# Side-chain swaps in a minibinder against a Sutterellaceae acyl-CoA thioesterase

Target, acyl-CoA thioesterase from Sutterellaceae: MFDGITKFEVQVKPEDLDELNHVNNVVYMRWLEMAAREGSADAGWPTERYFREGLGAWVVRKHWIEYLRDCKLGDIIEVYTWVQEFSVSTSLRRYAMKVNGKLCCVAATEWVYIDLKTRRASELPEQVESCFRIVPADDPRLKELGIARPVRYLPTAMRTTHGA

Starting binder: MELVYRAKLDEDGIILEIFKSENGHYVAFLHKGKVILVLSVQDIDEENFDVETFLKENPEDYQEFKEALR

The two are predicted to dock like this:
């Protein structure tokens, strides 16, 4: 049974590095979007299901990314992601990445649910919303996993979650 | 995803970059070579882009970014 926290691994490959042996900025953005797809799939909503059922699509509005430690070639990165809250048409998704048990990146994304025909924000259908398990910022599992660190760049209101 | 624009915004090394993707553009704010904040923006006119106009039309995002750095 899905508990709201998705975990998977990626490995830093040579094509992920720039000329200075740092992971390219765009690679981190790709990892965030991959994590979001994995998280939605774990909730029962892989990308193809949204299209098959004619509902809508999630699009990025903003990413916030905080780098804590460099990743090196060959590192295995544990990527965690969860939805901290929904609003009418938006989702605040959180991410944490660890290498050798230490946080190397924390991030958040504001996703907007859109109507595919109009391309405008639309209300999240209950059949989608009900499948996601919200993980508020104070959920004890986040501290237990070592992934509770807030993203420094998020507005203060977004760093704290009100209970339902 | 392709870098299509870059400008230094101030003396503190804050950089704005624009990336083209299949769904439009991303406007990224960087500090010390790292992407910190990314905005999704529909279809930027790359040849006529004016960074000062963009910042004036989107003042809260740039101010949010600057405050986060302090």
């Amino acid at each position: 049974m899905f508990d709201g926290i998705t975990k998977f691994e990626v490995q830093v490959k040579p094509e992920d590095l720039d000329e200075l042996n740092h992971v390219n900025n765009v690679v981190y953005m790709r990892w965030l979007e991959m994590a979001a797809r994995e998280g939605s799939a774990d909730a029962g909503w892989p990308t193809e299901r949204y299209f098959r059922e004619g509902l809508g699509a999630w699009v990025v509005r903003k990413h916030w990314i905080e780098y804590l430690r460099d990743c090196k070639l060959g590192d295995i990165i544990e990527v965690y992601t969860w939805v901290q809250e929904f609003s009418v048409s938006t989702s605040l998704r959180r991410y944490a990445m660890k290498v050798n048990g230490k946080l190397c990146c924390v991030a958040a994304t504001e996703w907007v649910y859109i109507d595919l025909k109009t391309r405008r924000a639309s209300e999240l259908p209950e059949q989608v919303e009900s499948c996601f398990r919200i993980v508020p910022a104070d959920d004890p599992r986040l501290k237990e996993l070592g992934i509770a660190r807030p993203v420094r760049y998020l507005p203060t209101a977004m760093r704290t979650t009100h209970g339902a | 995803m392709e870098l299509v624009y870059r400008a230094k915004l101030d003396e503190d090394g804050i950089i704005l970059e624009i990336f083209k993707s299949e769904n439009g553009h991303y406007v990224a704010f960087l500090h010390k070579g790292k992407v910190i904040l990314v905005l999704s923006v529909q279809d930027i006119d790359e040849e006529n882009f004016d960074v000062e106009t963009f910042l004036k039309e989107n003042p809260e995002d740039y101010q949010e970014f600057k405050e986060a750095l302090r």

All structures and binding outcomes here are computed predictions, not measurements.

## Leu37Met and Val38Leu

With methionine in place of the binder's Leu37 and leucine in place of Val38, predicted affinity stays level with the parent sequence, the best design so far. Both lie on the binder's fourth strand, which pairs with a target strand. Residue 37 trades the target's Trp64 for Lys62, while residue 38 keeps its contacts with the target's Met29 and His63. A few polar contacts disappear elsewhere, and the swaps are not kept.

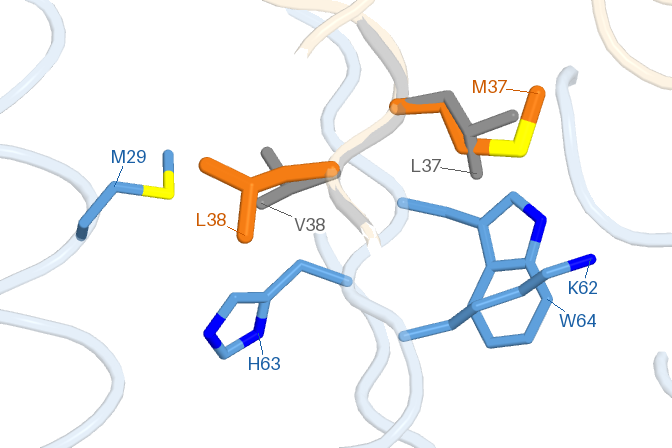
Val38Leu and Leu37Met near target Met29, Lys62, His63 and Trp64, with old side chains gray, new ones orange and target residues blue. Dashes in these pictures mark polar contacts in a single prediction; only those that persist from model to model count as bonds in the text.

## Leu39Lys and Ala68Tyr

The mutant with lysine in place of Leu39 and tyrosine in place of Ala68 is predicted to bind far less strongly, and no reliable complex emerges. Leu39 rests against the target's Lys62, which could repel another lysine. Ala68, in the second helix, meets the target's Arg152 and Tyr153, where a ring may not fit.

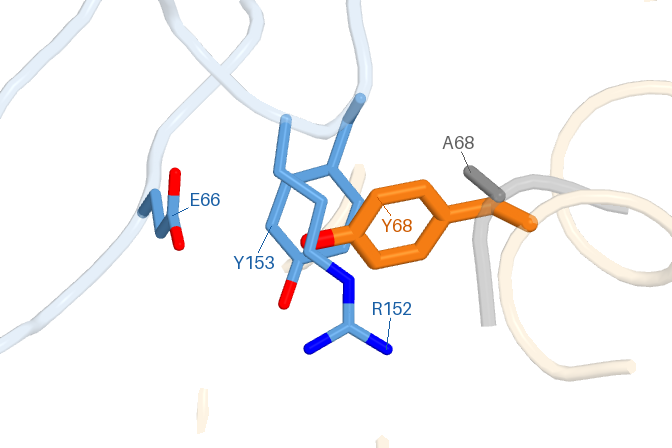
Ala68Tyr overlaid on the parent's pose, with target Glu66, Arg152 and Tyr153.

## Val35Leu and Leu69Val

The predicted outcome for leucine in place of Val35 and valine in place of Leu69 is a wash. Leu35 reaches the target's Met29, Ile65 and Tyr67 as well as Asn25, but loses valine's backbone hydrogen bonds. Residue 69 gives up its bond to target Arg152. The added packing may only offset these losses, and the parent stands.

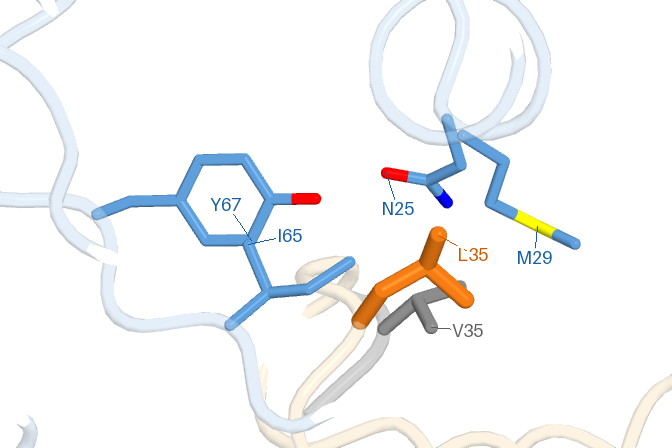
Val35Leu with target Asn25, Met29, Ile65 and Tyr67.

## Leu30Val, Val38Glu, Leu39Phe and Leu69Pro

According to the prediction, valine in place of Leu30, glutamate in place of Val38, phenylalanine in place of Leu39 and proline in place of Leu69 make the binder much worse at holding the target. Its position becomes uncertain. Burying a charge beside the target's Met29, where Val38 sits, is one plausible cost among several.

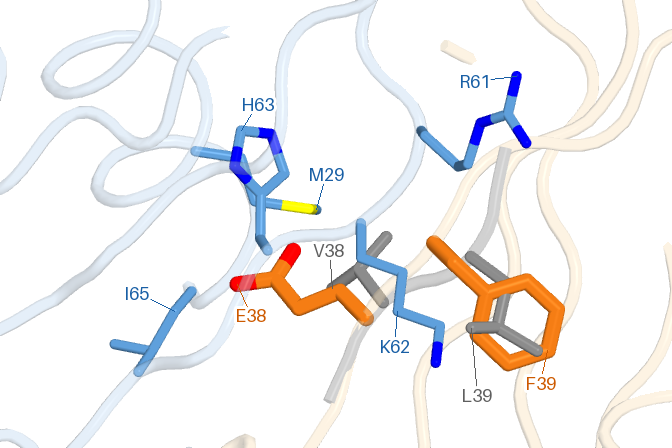
Val38Glu and Leu39Phe overlaid on the parent's pose, with target Met29, Lys62 and His63.

## Leu39Asp and Ser40Glu

With aspartate in place of Leu39 and glutamate in place of Ser40, computed affinity sinks far below the parent's, and no dependable pose is found. Acids might seem suited to the target's Arg61 and Lys62, but they remove leucine's nonpolar surface and the small serine that hydrogen-bonds to the target's Val60 backbone.

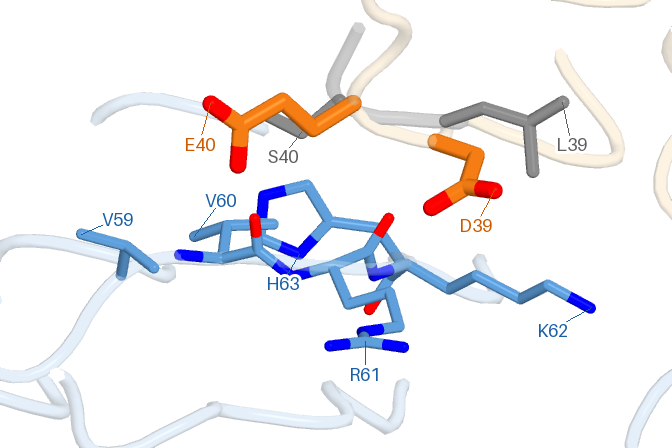
Ser40Glu and Leu39Asp overlaid on the parent's pose, with target Val60, Arg61 and Lys62.

## Phe19Tyr and Lys34Arg

The mutant with tyrosine in place of Phe19 and arginine in place of Lys34 is predicted to bind more strongly. On the second strand, Tyr19 covers the target's Met29 in addition to Val26. In the loop, Arg34 stays against target Tyr67 and exchanges a salt bridge with Asp70 for a hydrogen bond to the target's Val23 backbone. Either could account for the gain, and both enter the parent sequence.

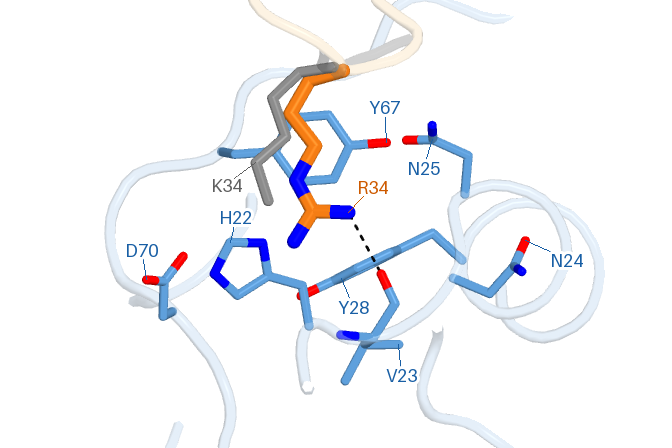
Lys34Arg with target Val23, Tyr67 and Asp70.

## Leu39Val and Glu64Lys

The predicted outcome for valine in place of Leu39 and lysine in place of Glu64 is a large loss. The shorter Val39 only grazes the target's Arg61 and Lys62. Glu64, in the second helix, forms a salt bridge with target Lys62 and a hydrogen bond to Trp64, whereas lysine finds no lasting partner. The binder also shifts position.

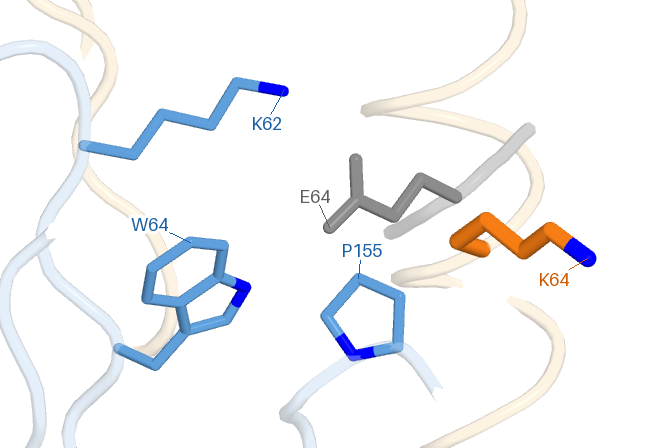
Glu64Lys with target Lys62, Trp64 and Pro155.

## Met1Trp, Leu37Thr, Val38His and Glu64Gln

According to the prediction, tryptophan in place of Met1, threonine in place of Leu37, histidine in place of Val38 and glutamine in place of Glu64 leave the binder much worse at holding the target. No convincing complex forms. Two nonpolar strand residues turn polar, a salt bridge is removed and bulk is added near the target's Val26, so the cause cannot be isolated.

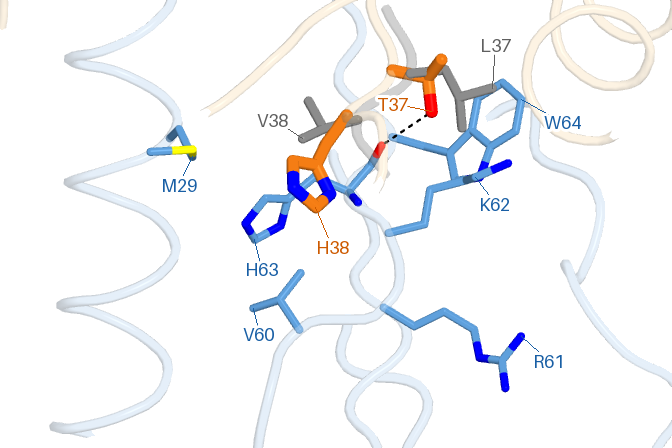
Val38His and Leu37Thr with target Met29, His63 and Trp64.

## Tyr19Lys, Arg34Glu, Val35Leu and Asp61Asn

With lysine in place of Tyr19, glutamate in place of Arg34, leucine in place of Val35 and asparagine in place of Asp61, modelled affinity falls far below the parent's. The pose is unresolved. Leu35 is tolerated in an earlier mutant, so likelier causes are the loss of a ring over the target's Val26 and Met29, and a new acid near target Asp70.

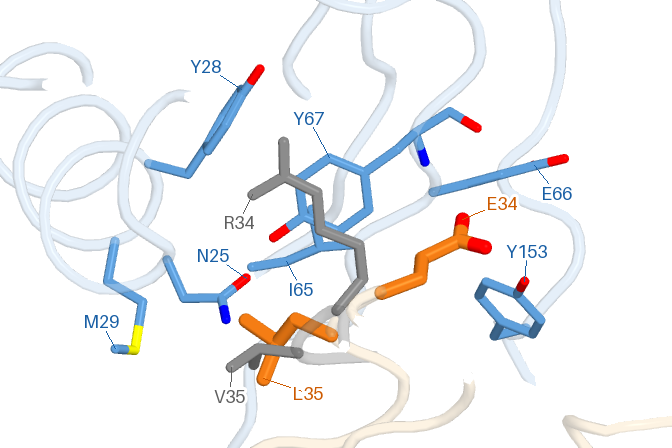
Val35Leu and Arg34Glu overlaid on the parent's pose, with target Asn25, Met29 and Tyr67.

## Val35Ile and Asp61Gln

The mutant with isoleucine in place of Val35 and glutamine in place of Asp61 is expected to bind far less strongly, with no trustworthy pose. Isoleucine adds just one carbon near the target's Asn25, and Asp61 only brushes target Lys62 in the parent. These contacts do not explain so large a drop.

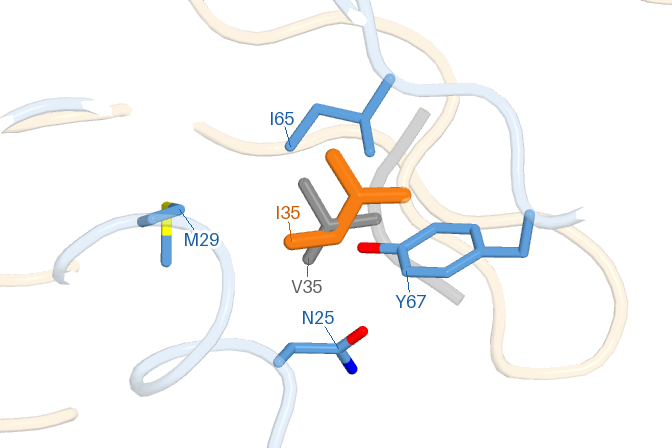
Val35Ile overlaid on the parent's pose, with target Asn25, Met29, Ile65 and Tyr67.

## Val27Phe, Val35Arg, Ile36Ala and Gln42Asp

The predicted outcome for phenylalanine in place of Val27, arginine in place of Val35, alanine in place of Ile36 and aspartate in place of Gln42 is a gain. The binder settles into a new position. On its third strand, Phe27 now meets the target's Met29, and the unchanged Phe29 covers target Asn25, Val26 and Met29.

Arg35 leaves the target's Asn25 to lie against Trp64 and Arg152, despite the like charge. Ala36 keeps its backbone pairing with target Ile65 and touches Tyr67 instead of Tyr153, while Asp42 makes no stable contact. The gain may come from the rearrangement as a whole, and all four swaps are carried forward.

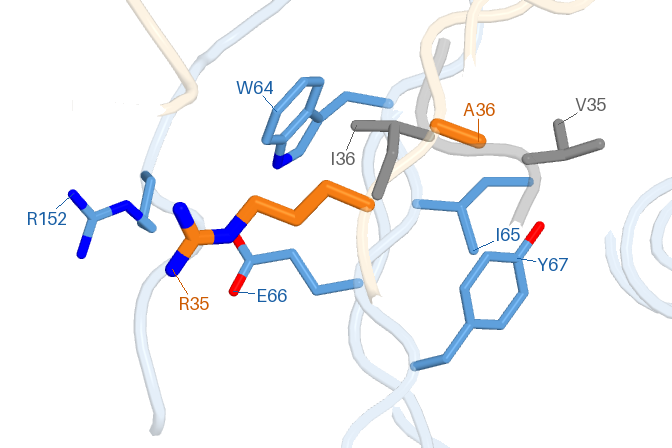
Val35Arg and Ile36Ala, with the old binder overlaid on the new pose, beside target Trp64, Ile65, Tyr67 and Arg152.

## Arg34Phe, Arg35Asp, Ala36Trp and Leu37Asn

According to the prediction, phenylalanine in place of Arg34, aspartate in place of Arg35, tryptophan in place of Ala36 and asparagine in place of Leu37 make the binder much worse at holding the target. No firm pose remains. The swaps remove Arg34's restored salt bridge with target Asp70, may crowd target Tyr67, and put polar groups against target Trp64.

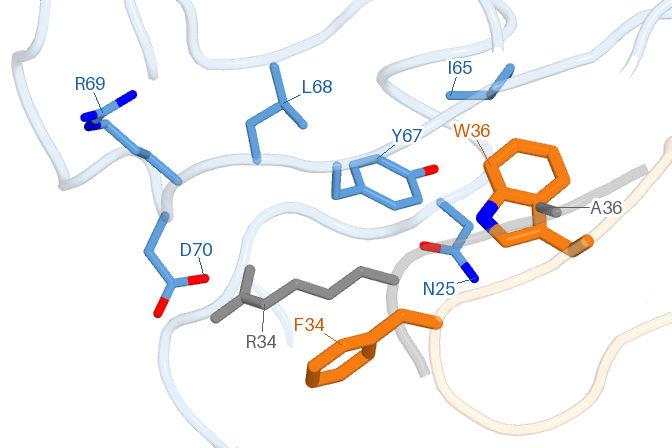
Ala36Trp and Arg34Phe with target Ile65, Tyr67 and Asp70.

## Arg35Leu and Arg70Glu

With leucine in place of Arg35 and glutamate in place of Arg70, predicted affinity roughly matches the parent's. Leu35 avoids the like charge of target Arg152 and lies against Glu66 and Tyr153, while the binder's last residue loses its backbone bond to that arginine. Binder Tyr19 and Tyr26 gain contacts as Phe27 and Phe29 lose some, perhaps evening the balance. The parent is retained.

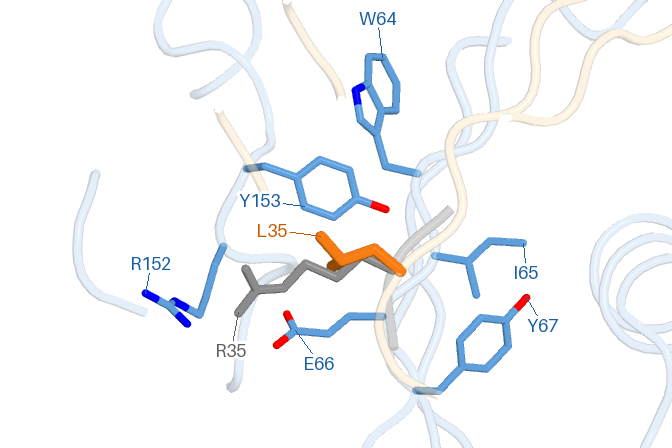
Arg35Leu with target Trp64, Glu66, Arg152 and Tyr153.

## Arg6Lys, Phe27His, Phe29Leu and Arg35Leu

The mutant with lysine in place of Arg6, histidine in place of Phe27, leucine in place of Phe29 and leucine in place of Arg35 is predicted to bind about as strongly. Residue 6 stays out of the interface, His27 still meets target Met29, and Leu29 keeps only target Asn25. Leu35 lies against the target's Trp64, Glu66 and Arg152. New contacts from binder His31 and Val38 may compensate, but no swap is kept.

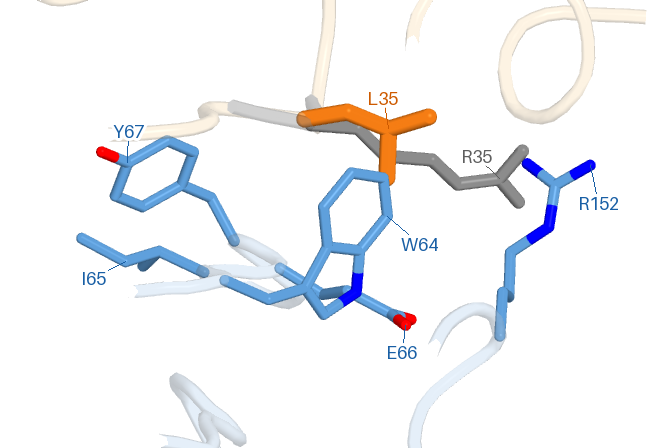
Arg35Leu with target Trp64, Glu66 and Arg152.

## Phe27Ile, His31Ser, Arg35Leu and Ser40Gly

The predicted outcome for isoleucine in place of Phe27, serine in place of His31, leucine in place of Arg35 and glycine in place of Ser40 is a loss. Residues 27 and 31 keep their contacts, and Leu35 sits as in the previous mutant. Gly40 preserves backbone pairing with target Arg61 but loses its packing there and the hydrogen bond to target Val60, which may loosen this end of the strand.

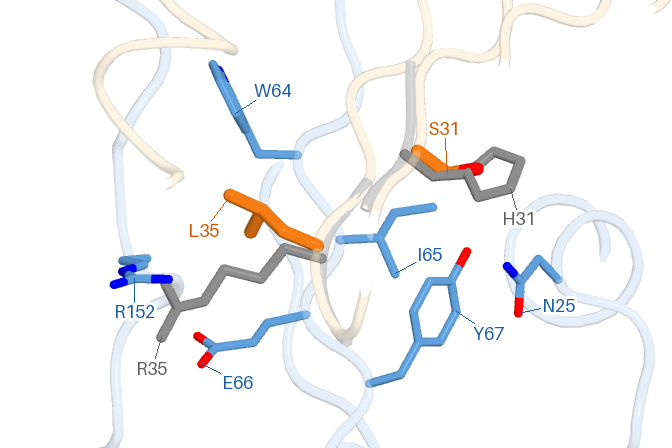
Arg35Leu and His31Ser with target Asn25, Trp64, Glu66 and Arg152.

## Ala28Val and Glu64Arg

According to the prediction, valine in place of Ala28 and arginine in place of Glu64 make the binder better at holding the target. Val28 has no persistent target contact, though it could act through the fold. Arg64 gives up the salt bridge with target Lys62 and a hydrogen bond to Tyr153, but stays against that ring and bonds to the target's Leu154 backbone. Lysine finds no such partner in the earlier pose, suggesting that geometry matters more here than charge. Both swaps join the parent sequence.

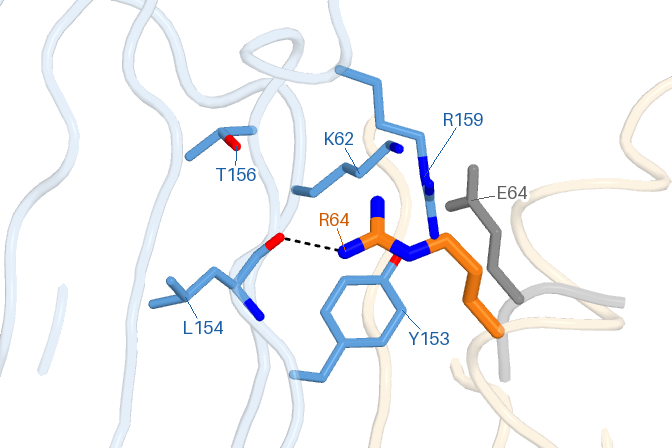
Glu64Arg with target Lys62, Tyr153 and Leu154.

## Arg35Leu and Glu60Gln

With leucine in place of Arg35 and glutamine in place of Glu60, computed affinity drops below the parent's. Leu35 again meets the target's Trp64, Glu66 and Arg152, and helical residue 60 has no regular contact in either form. Binder Phe27 and Phe29 lose packing, but similar losses are tolerated earlier, so the cause is unclear.

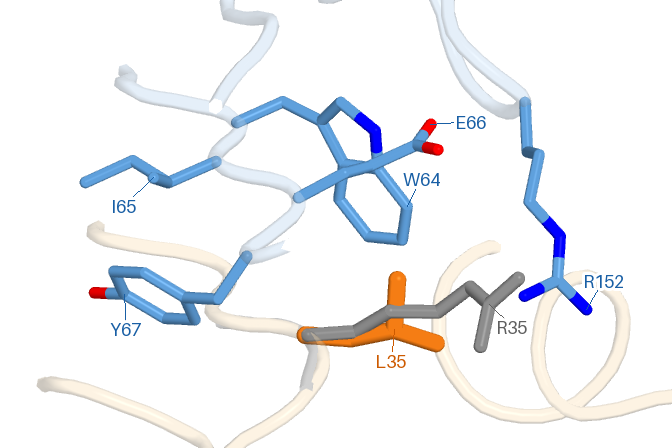
Arg35Leu with target Trp64, Glu66 and Arg152.

## Phe29Tyr and Arg35Ser

The mutant with tyrosine in place of Phe29 and serine in place of Arg35 is expected to bind less strongly. Tyr29 keeps the target's Asn25 and Met29 but loses Val26, and the short Ser35 reaches only target Trp64. Reduced packing at both sites may outweigh any relief from charge repulsion.

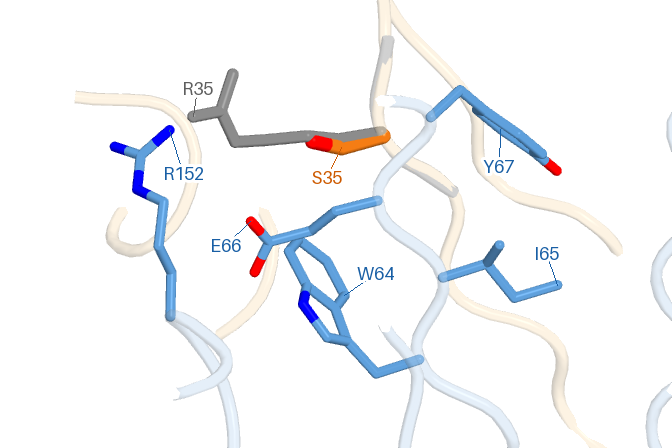
Arg35Ser with target Trp64, Glu66 and Arg152.

## Arg35His and Val38Asn

The predicted outcome for histidine in place of Arg35 and asparagine in place of Val38 is a large loss. His35 keeps target Trp64 and trades Arg152 for Glu66. Asn38 still pairs with target His63, but a polar amide may be costly in this sheltered spot. Binder Arg64 also loses its bond to target Leu154.

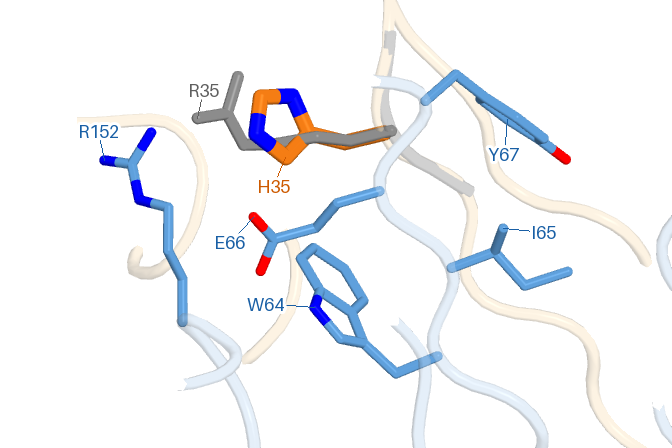
Arg35His with target Trp64, Glu66 and Arg152.

## What the target favors

The best design is the mutant that introduces Val28 and Arg64, and it is predicted to bind far more strongly than the starting binder. It also carries Tyr19, Phe27, Arg34, Arg35, Ala36 and Asp42.

Final binder: MELVYRAKLDEDGIILEIYKSENGHYFVFLHKGRRALVLSVDDIDEENFDVETFLKENPEDYQRFKEALR

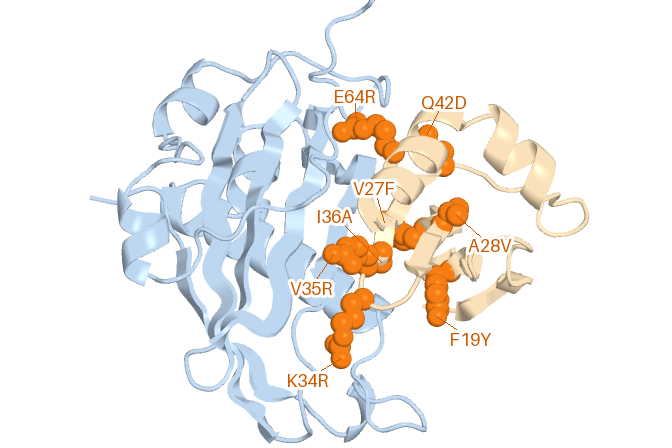
The final complex, with the target pale blue, the binder pale orange and side chains changed from the start as orange spheres.

Because every mutant combines swaps, preferences at single positions are inferences. The predictions favor a binder strand whose residues 34, 36, 38 and 40 pair by backbone with the target's Tyr67, Ile65, His63 and Arg61. Along it, they favor a basic residue at 34 near target Asp70, a long side chain at 35, alanine at 36, nonpolar residues at 37 and 38, leucine at 39 and serine at 40.

To one side, the target's Val26 and Met29 suit nonpolar and aromatic cover from binder positions 1, 19, 27 and 29, with some latitude. To the other, the target's loop from Arg152 to Leu154 accepts Arg64 and a small Ala68, while binder Asp61 pairs with target Lys62.

The predictions disfavor polar residues at binder positions 37 and 38, every tested replacement of Leu39, Ser40 or Asp61, and bulky rings at 36 or 68. Charge matching alone is a poor guide, since the best design places arginines beside the target's Lys62 and Arg152.